# Fitting an antibody to a loop on an archaeal FeoA-like protein

A protein surface that mixes greasy and polar groups poses an awkward problem for a binder, which has to cover the hydrocarbon while replacing the hydrogen bonds that polar atoms lose as water leaves. This site was such a surface, with a loop of proline, leucine and histidine beside short strands and a helix bearing methionine and positive charges. It belonged to an archaeal ferrous iron transporter FeoA-like domain-containing protein.

Target sequence: MEAIPLTMVPHAKEVRIVEIRGGHGFQRKMRVMGLREGKIVKVVTKQPLHGPITIDMGGSQVTVGMGMAKRILVEVVK

Starting antibody Fv: VH: EVQLVQSGAEVKKPGASVKVSCKASGYSFTEAAYHWVRQAPGQGLEWIGGIGPEEGEIVYRRKFQGRVTMTADTSTSTVYMELSSLRSEDTAVYYCARVDDDGEKNVWGQGTLVTVSS VL: DVQVTQSPSSLSASVGDRVTITCRSSQSILVGNFQNLLSWYLHKPGKAPQLLIYEAFLRASGVPDRFSGSGSGTDFTLTISSLQPEDFATYYCMQQNYGVATFGQGTKVEIK

A model of the two together, with the target as the first chain:
């Protein structure tokens, strides 16, 4: 219950990536975007009706689709 | 293969309501959002609203707020759009469309002609 | 609501021509980070619309590479690099912001 999909994170909450589920190709794609285990991100916006999620990665913003976001597991930073 | 099958054509009088159904098959019903779009004769496409059936999230275009109701029935994998207080300008072909979570595909129903005349 | 204006309203072209259609959005800076939520559709009479481009640049599954999308901010372009007989249709852009979608008025591409 500690780790949740990025899709479940409330707006403006800071979280740390703990797991990216997928094969080697998907994991490489995520790393190219700057998304890796240990990275701290903040959800900036979620678009309704299964739209994408925009996250802040310390000064830059990345938009990920619902399908990708479900595979990124995070935990809330205390 | 996802298919969207819509209910048949309707003829209505001004002031009545119409409820159009859109049954999905072939894919997960709840891993998508469903949109309603219409095209009146000689006009372009007009978005009406959308529904996410898993979370129950609904967004209506402001023009239709108060006259449109969208619902979903997960047990039958069907979304509905009901439009009330019909006017002649509501005569159009009404489409449902499914957009999956990745967004790179969408699937459209065959369209439902709604004719409003006295 | 966001206003979306396409240009031109119609055009005549021959097979093999390069065709460019533009879409201009009235969206504010508030929605600037979501300008990538712009799609292009092809629509023929008697058929449902067909998605061509999503997120401004990405071709939908099965769409030939002669279709490409570009643009940023408020100005977006659909390009057909070499028009084919099956490409004569009406094209719509659609912008989505906070769930609300707005279609442009359409661009009819006719055979010369």
């Amino acid at each position: 219950m500690e780790a949740i999909p990025l899709t479940m994170v409330p707006h403006a909450k800071e979280v740390r990536i703990v797991e990216i589920r997928g094969g080697h190709g998907f994991q490489r794609k995520m790393r190219v975007m700057g998304l890796r285990e240990g990275k701290i991100v903040k959800v900036v916006t979620k678009q309704p009706l299964h739209g994408p999620i925009t996250i802040d990665m310390g000064g830059s913003q990345v938009t990920v689709g619902m399908g990708m976001a479900k595979r990124i597991l995070v935990e809330v930073v205390k | 293969e996802v298919q969207l099958v819509q209910s048949g054509a309707e003829v209505k009088k001004p002031g009545a309501s119409v409820k159009v159904s859109c049954k999905a098959s072939g894919y997960s019903f709840t891993e998508a959002a469903y949109h309603w779009v219409r095209q009146a004769p000689g006009q372009g496409l007009e978005w009406i609203g959308g529904i996410g059936p898993e979370e129950g999230e609904i967004v209506y275009r402001r023009k239709f707020q108060g006259r449109v109701t969208m619902t979903a029935d997960t047990s039958t994998s069907t979304v509905y759009m009901e439009l009330s207080s019909l006017r002649s300008e509501d005569t159009a072909v009404y489409y449902c469309a499914r957009v999956d979570d990745d967004g790179e595909k969408n699937v459209w129903g065959q369209g439902t002609l709604v004719t409003v005349s006295s | 609501d966001v206003q979306v204006t396409q240009s031109p309203s119609s055009l005549s072209a021959s097979v093999g021509d390069r065709v460019t259609i533009t879409c201009r959005s009235s969206q504010s800076i508030l929605v600037g980070n979501f300008q990538n939520l712009l799609s292009w559709y092809l629509h023929k009479p008697g058929k449902a619309p067909q998605l061509l481009i999503y997120e401004a640049f990405l071709r939908a599954s099965g769409v030939p590479d002669r279709f490409s999308g570009s643009g940023s901010g408020t100005d977006f372009t659909l390009t057909i690099s070499s028009l084919q007989p099956e490409d004569f249709a009406t094209y719509y852009c659609m912008q989505q912001n906070y769930g609300v979608a707005t279609f442009g008025q359409g661009t009819k591409v006719e055979i010369k």

Nobody measured binding here; every structure and outcome came from computational prediction. Residues are numbered sequentially along each chain, without an antibody numbering scheme. In each round, a script mutated the working design, meaning the highest-ranked sequence up to that point.

## Round 1: heavy-chain A33F + light-chain L37S

Heavy-chain A33, in CDR-H1, rested against target L49 and H50, while light-chain L37, in CDR-L1, met target Q47 and P52. Enlarging the first and shrinking the second was predicted to diminish binding sharply. No reliable pose emerged, so neither mutation could be singled out.

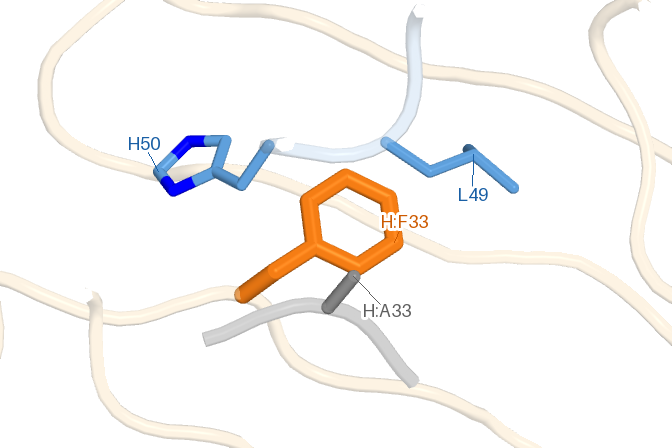
Heavy-chain A33F beside target L49 and H50, with the old side chain gray, the new one orange and target residues blue. Only one of the repeated predictions is pictured each time, with dashes for its possible hydrogen bonds; a bond that most other predictions lack is treated as absent in the text.

## Round 2: heavy-chain A33I + light-chain G99W

The same alanine became isoleucine, and tryptophan replaced light-chain G99, a CDR-L3 residue that grazed target Q47, P48 and L49. The pair ranked lower, and its placement was uncertain. Both mutations added bulk near the target loop, making crowding a possible cause.

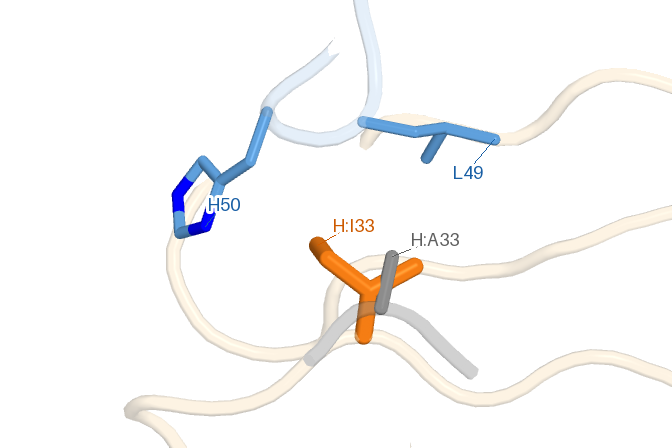
Heavy-chain A33I with target L49 and H50.

## Round 3: heavy-chain D101A + light-chain L37H

Heavy-chain D101, in CDR-H3, hydrogen-bonded to target H50, touched M66 and formed a salt bridge with K70. It became alanine, while light-chain L37, against target Q47 and P52, became histidine. The ranking hardly moved, and the starting design stayed.

In a shifted pose, the alanine touched target H50 and the new histidine met target P52. Heavy-chain D102 gained a backbone hydrogen bond with target G67 and contact with K70, perhaps offsetting the lost salt bridge.

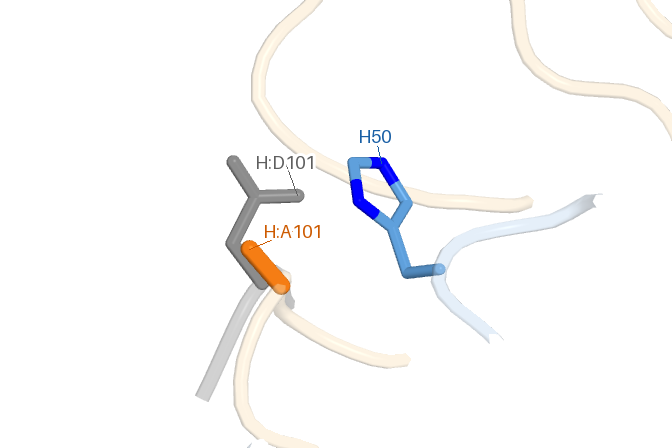
Heavy-chain D101A near target H50, with the old binder overlaid on the new pose.

## Round 4: heavy-chain T30A + D101P

Proline now replaced heavy-chain D101, and alanine replaced heavy-chain T30, a CDR-H1 residue that skimmed target H50. Predicted binding was about unchanged, and neither mutation was kept. The alanine had no stable partner, while the proline leaned on target H50. The pose shifted again, and heavy-chain D102 reached target G67 and K70, suggesting similar compensation.

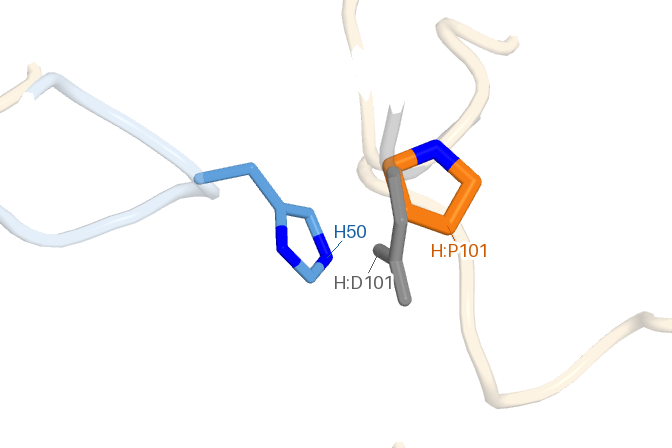
Heavy-chain D101P near target H50, with the old binder overlaid on the new pose.

## Round 5: heavy-chain E55W

In CDR-H2, heavy-chain E55 made a hydrogen bond to target H50. Exchanging it for tryptophan was predicted to boost binding, and the mutation entered the working design.

The indole lay against target T7, H50 and M66, probably covering surface that glutamate could not. Neighbouring heavy-chain E54 also gained contact with target H50 and a salt bridge with K70, so some of the benefit may have been indirect.

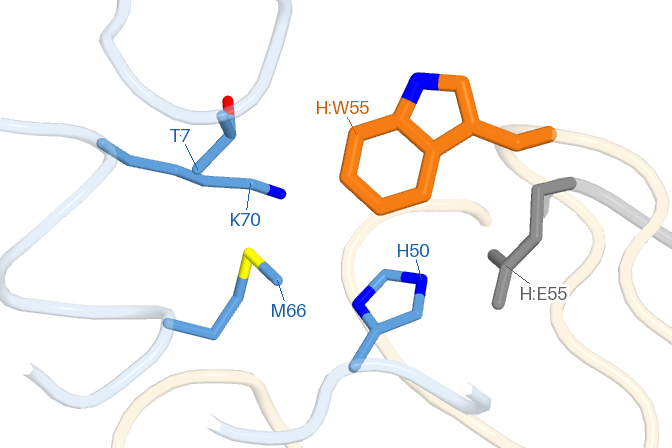
Heavy-chain E55W among target T7, H50, M66 and K70.

## Round 6: light-chain G99I

Light-chain G99, just within reach of target Q47, P48 and L49, was changed alone to isoleucine. This variant ranked far lower and lacked a dependable pose. Glycine fits tight spaces and allows unusual backbone angles, and either property might have mattered.

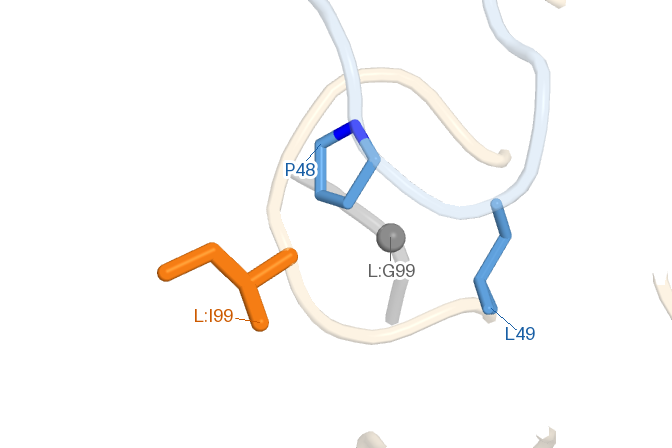
Light-chain G99I overlaid on the earlier pose, beside target P48 and L49.

## Round 7: heavy-chain W55Y + D101E + light-chain Q35N

Each of these swaps stayed within a chemical family. Heavy-chain W55 covered target T7, H50 and M66; heavy-chain D101 engaged target H50, M66, G67 and K70; and light-chain Q35, in CDR-L1, touched target T63. Together the mutations were predicted to diminish binding.

The asparagine still met target T63, but the tyrosine only brushed T7. The glutamate preserved the salt bridge while losing the hydrogen bonds to target H50 and G67. Similar chemistry apparently did not guarantee a similar fit.

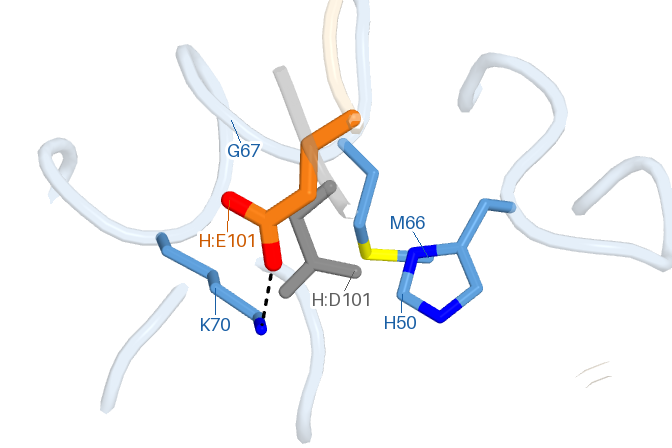
Heavy-chain D101E with target H50, M66, G67 and K70.

## Round 8: heavy-chain E31R + D101Q

Heavy-chain E31, in CDR-H1, lay at the fringe of target H50 and K70. Its charge was reversed, and heavy-chain D101, a salt-bridge partner of that lysine, was neutralized. The result ranked far lower. No trustworthy pose was available, though a more positive surface would plausibly suit the lysine poorly.

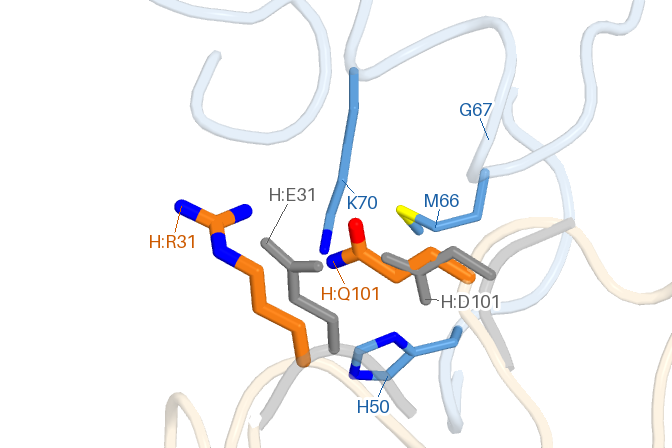
Heavy-chain E31R + D101Q overlaid on the earlier pose, with target H50, M66, G67 and K70.

## Round 9: light-chain V31I + Q35F

In CDR-L1, light-chain V31 had no consistent target contact, and light-chain Q35 touched target T63. Larger hydrophobic residues at both positions ranked higher and were carried forward.

The isoleucine reached target Q47 and T63, while the phenylalanine spread across target P52, T63 and G65. Proline and glycine offer good resting surfaces for an aromatic ring, which may have helped, but the mutations were not tested separately.

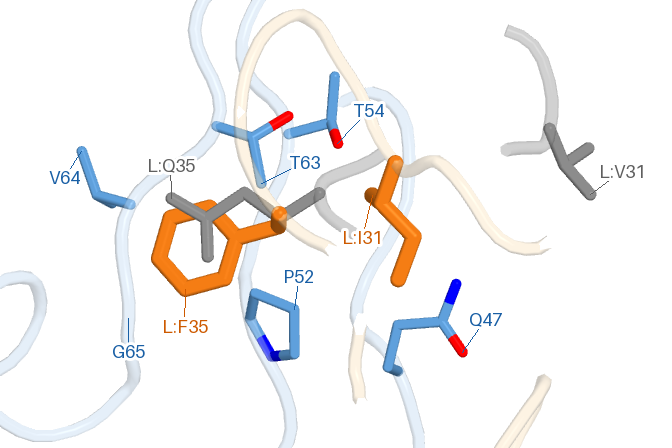
Light-chain V31I + Q35F with target Q47, P52, T54, T63, V64 and G65.

## Round 10: light-chain G99V

Valine, a carbon smaller than isoleucine, replaced light-chain G99 at the edge of target Q47, P48 and L49. It was predicted to diminish binding greatly. The complex could not be modelled with confidence, suggesting that even a short branched side chain was too much.

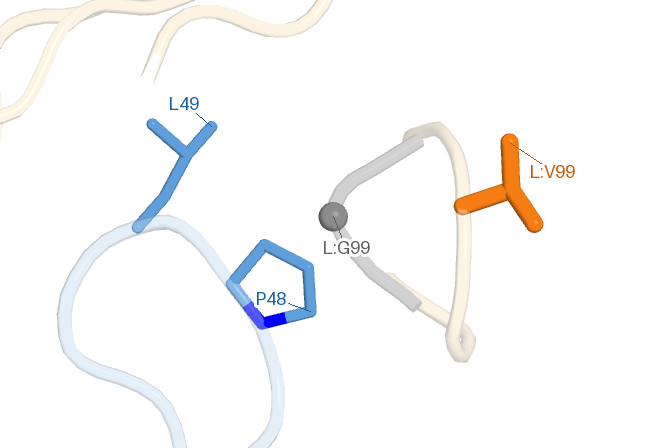
Light-chain G99V overlaid on the earlier pose, beside target P48 and L49.

## Round 11: heavy-chain G50M + E57A

Within CDR-H2, heavy-chain G50 grazed target L49, while heavy-chain E57 lay along target P48 and L49 and hydrogen-bonded to the latter's backbone. With methionine and alanine in their places, the design ranked far lower and had no convincing pose. Added bulk, a lost hydrogen bond or both could have been responsible.

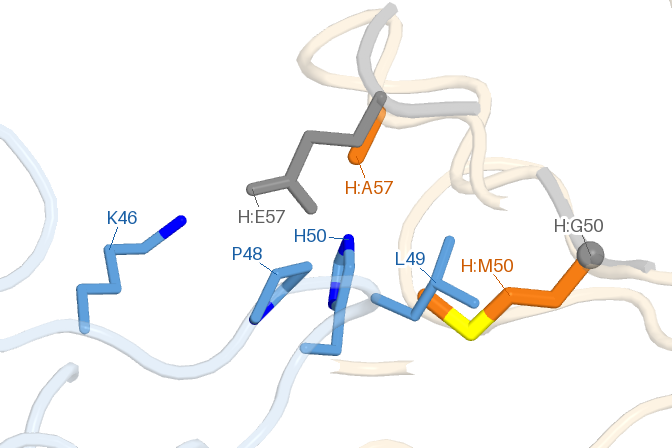
Heavy-chain G50M + E57A overlaid on the earlier pose, with target K46, P48, L49 and H50.

## Round 12: heavy-chain A32G + E104D + light-chain I29V

Each mutation removed a carbon. Heavy-chain A32, in CDR-H1, brushed target H50, whereas heavy-chain E104 in CDR-H3 and light-chain I29 in CDR-L1 made no lasting target contact. The combination was predicted to boost binding and became the working design. Contacts were essentially unchanged and did not explain the gain.

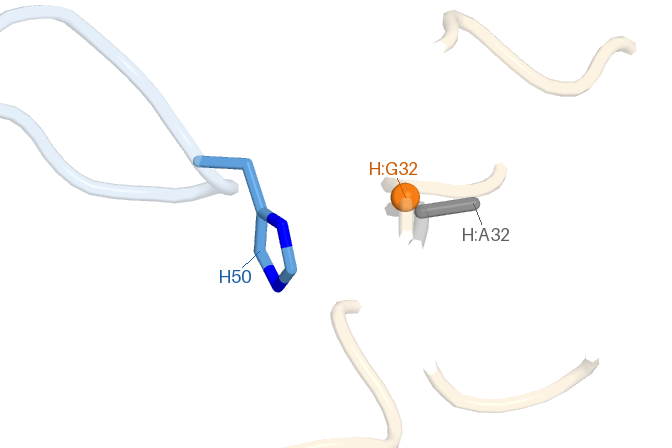
Heavy-chain A32G near target H50.

## Round 13: light-chain G99K

Lysine brought a flexible, charged side chain to light-chain G99, beside target Q47, P48 and L49. The variant ranked far lower. Although the lysine reached target P48, light-chain Y98 lost its backbone hydrogen bond to target Q47, and light-chain I31 left target T63. Making room for a side chain seemed to disturb the neighbours.

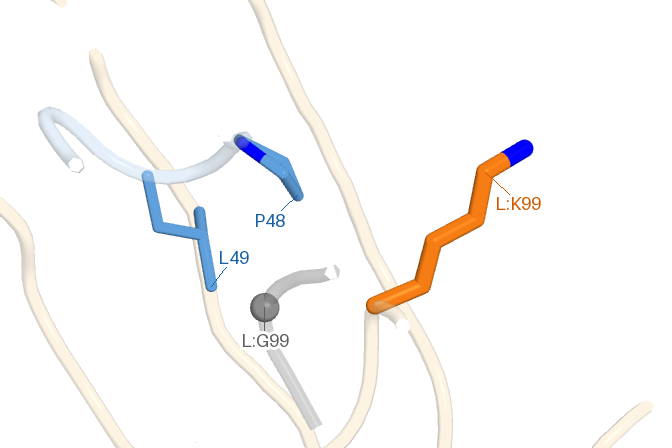
Light-chain G99K beside target P48 and L49.

## Round 14: heavy-chain D101L + light-chain I31T + L37M

Heavy-chain D101 had polar links to target H50, G67 and K70. Light-chain I31 touched target Q47 and T63, and light-chain L37 met target P52. Replacing all three was predicted to diminish binding substantially.

The leucine touched target H50 and M66 without those polar links, and heavy-chain E54 also lost its salt bridge. The threonine made only faint contact, while the methionine retained target P52. Lost charge pairing at target K70 was a plausible contributor.

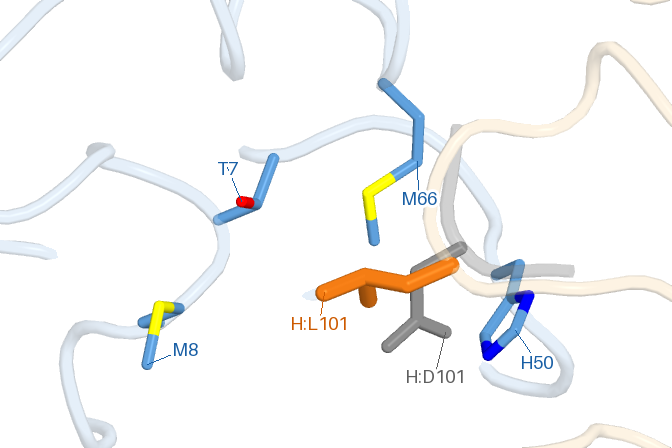
Heavy-chain D101L near target T7, M8, H50 and M66, with the old binder overlaid on the new pose.

## Round 15: heavy-chain G52M + light-chain Y98L

Heavy-chain G52, in CDR-H2, skimmed target L49. Light-chain Y98, in CDR-L3, covered target Q47 and P48 and hydrogen-bonded to Q47 through its own backbone. The double mutant ranked far lower.

The leucine kept that bond but lost the packing. The methionine pressed against target L49, and heavy-chain W55 traded target H50 and M66 for M8. Disruption on either side could have explained the drop.

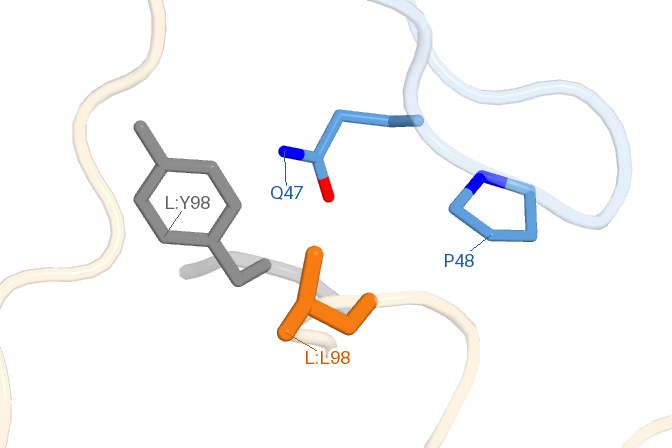
Light-chain Y98L with target Q47 and P48.

## Round 16: heavy-chain E54L + E57I

Hydrophobic residues replaced heavy-chain E54, which engaged target H50 and K70, and heavy-chain E57, which engaged target P48 and L49. This was predicted to diminish binding steeply.

The leucine merely grazed target M8, and the isoleucine scarcely reached target P48 and L49. Heavy-chain D102 replaced D101 in pairing with target K70. Hydrocarbon appeared to be a poor substitute for the glutamates' salt bridge and hydrogen bond.

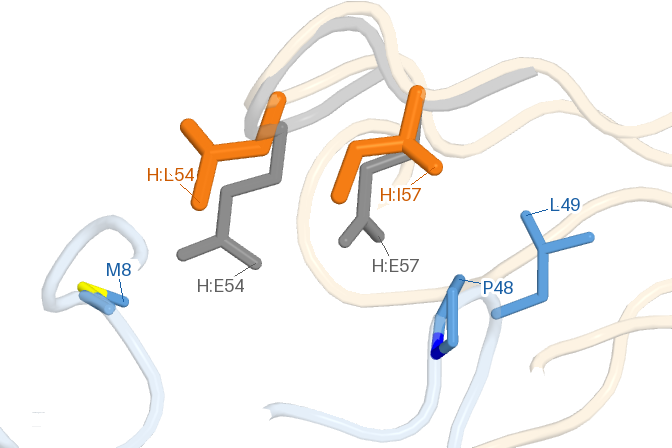
Heavy-chain E54L + E57I near target M8, P48 and L49, with the old binder overlaid on the new pose.

## Round 17: light-chain G32Y + G99F

Aromatic rings were added at light-chain G32, in CDR-L1 near target T63, and light-chain G99, near target Q47, P48 and L49. The design ranked far lower, with no credible pose. Earlier rounds made light-chain G99F a likely cause, leaving the tyrosine's effect unknown.

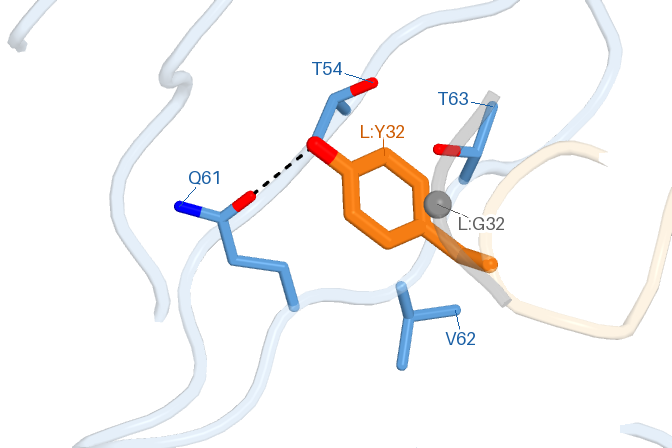
Light-chain G32Y with target T54, Q61, V62 and T63.

## Round 18: heavy-chain W55H

Heavy-chain W55 by now spanned target T7, K46, H50 and M66. Histidine in its place ranked lower. The smaller, more polar ring held no persistent contact, and the salt bridge from heavy-chain E54 to target K70 gave way to one from heavy-chain E31. Tryptophan's breadth probably mattered more than aromaticity alone.

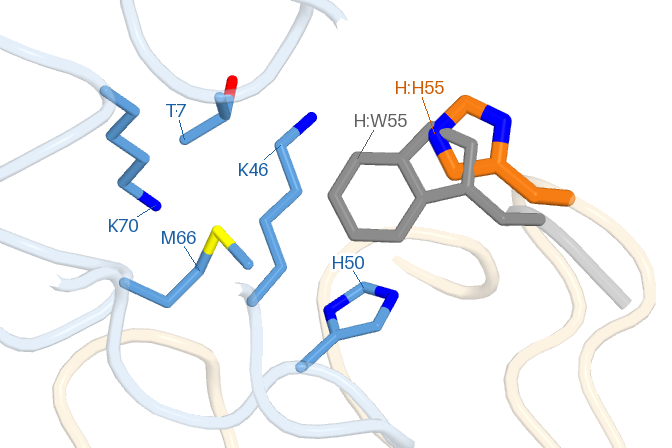
Heavy-chain W55H with target T7, K46, H50, M66 and K70.

## The final design

The best design came from round 12 and carried heavy-chain A32G + E55W + E104D and light-chain I29V + V31I + Q35F. It ranked far higher than the start, with moderate confidence in its predicted interface.

Final sequence: VH: EVQLVQSGAEVKKPGASVKVSCKASGYSFTEGAYHWVRQAPGQGLEWIGGIGPEWGEIVYRRKFQGRVTMTADTSTSTVYMELSSLRSEDTAVYYCARVDDDGDKNVWGQGTLVTVSS VL: DVQVTQSPSSLSASVGDRVTITCRSSQSVLIGNFFNLLSWYLHKPGKAPQLLIYEAFLRASGVPDRFSGSGSGTDFTLTISSLQPEDFATYYCMQQNYGVATFGQGTKVEIK

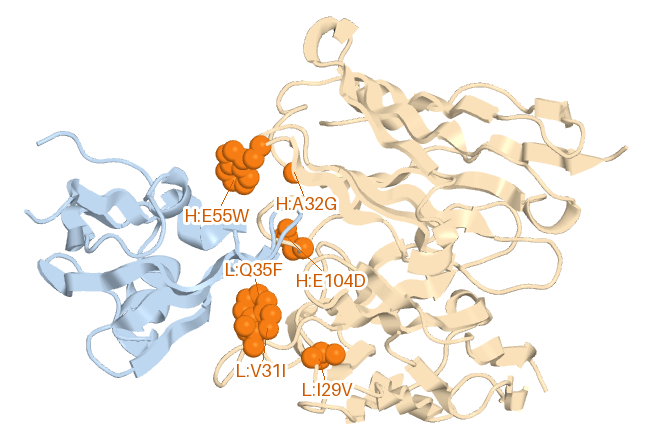
The whole final complex, with the target pale blue, the binder pale orange and side chains that differ from the start as orange spheres.

## What this target wanted from a binder

The predictions favored broad side chains on either side of the target loop. The clearest case was tryptophan at heavy-chain 55, over target T7, K46, H50 and M66. Light-chain I31 and F35 were favored as a pair, covering target Q47, P52 and T63 through G65.

Acidic residues faced the basic helix, with heavy-chain E54 and D101 pairing with target K70, and heavy-chain D102 with target R71. Losing heavy-chain D101 was tolerated only in early variants where the pose shifted and its neighbour stepped in. Along the loop, heavy-chain A33, E57 and V59 cradled target L49, the glutamate bonding to its backbone. Light-chain Y98 held target Q47 and P48, and light-chain L37 met target P52.

Above all, the predictions favored keeping glycine at light-chain 99. With less certainty, because the mutations came in combinations, they also argued against adding bulk at heavy-chain 33, 50 and 52, and against trading the glutamates at heavy-chain 54 and 57 for hydrophobic residues.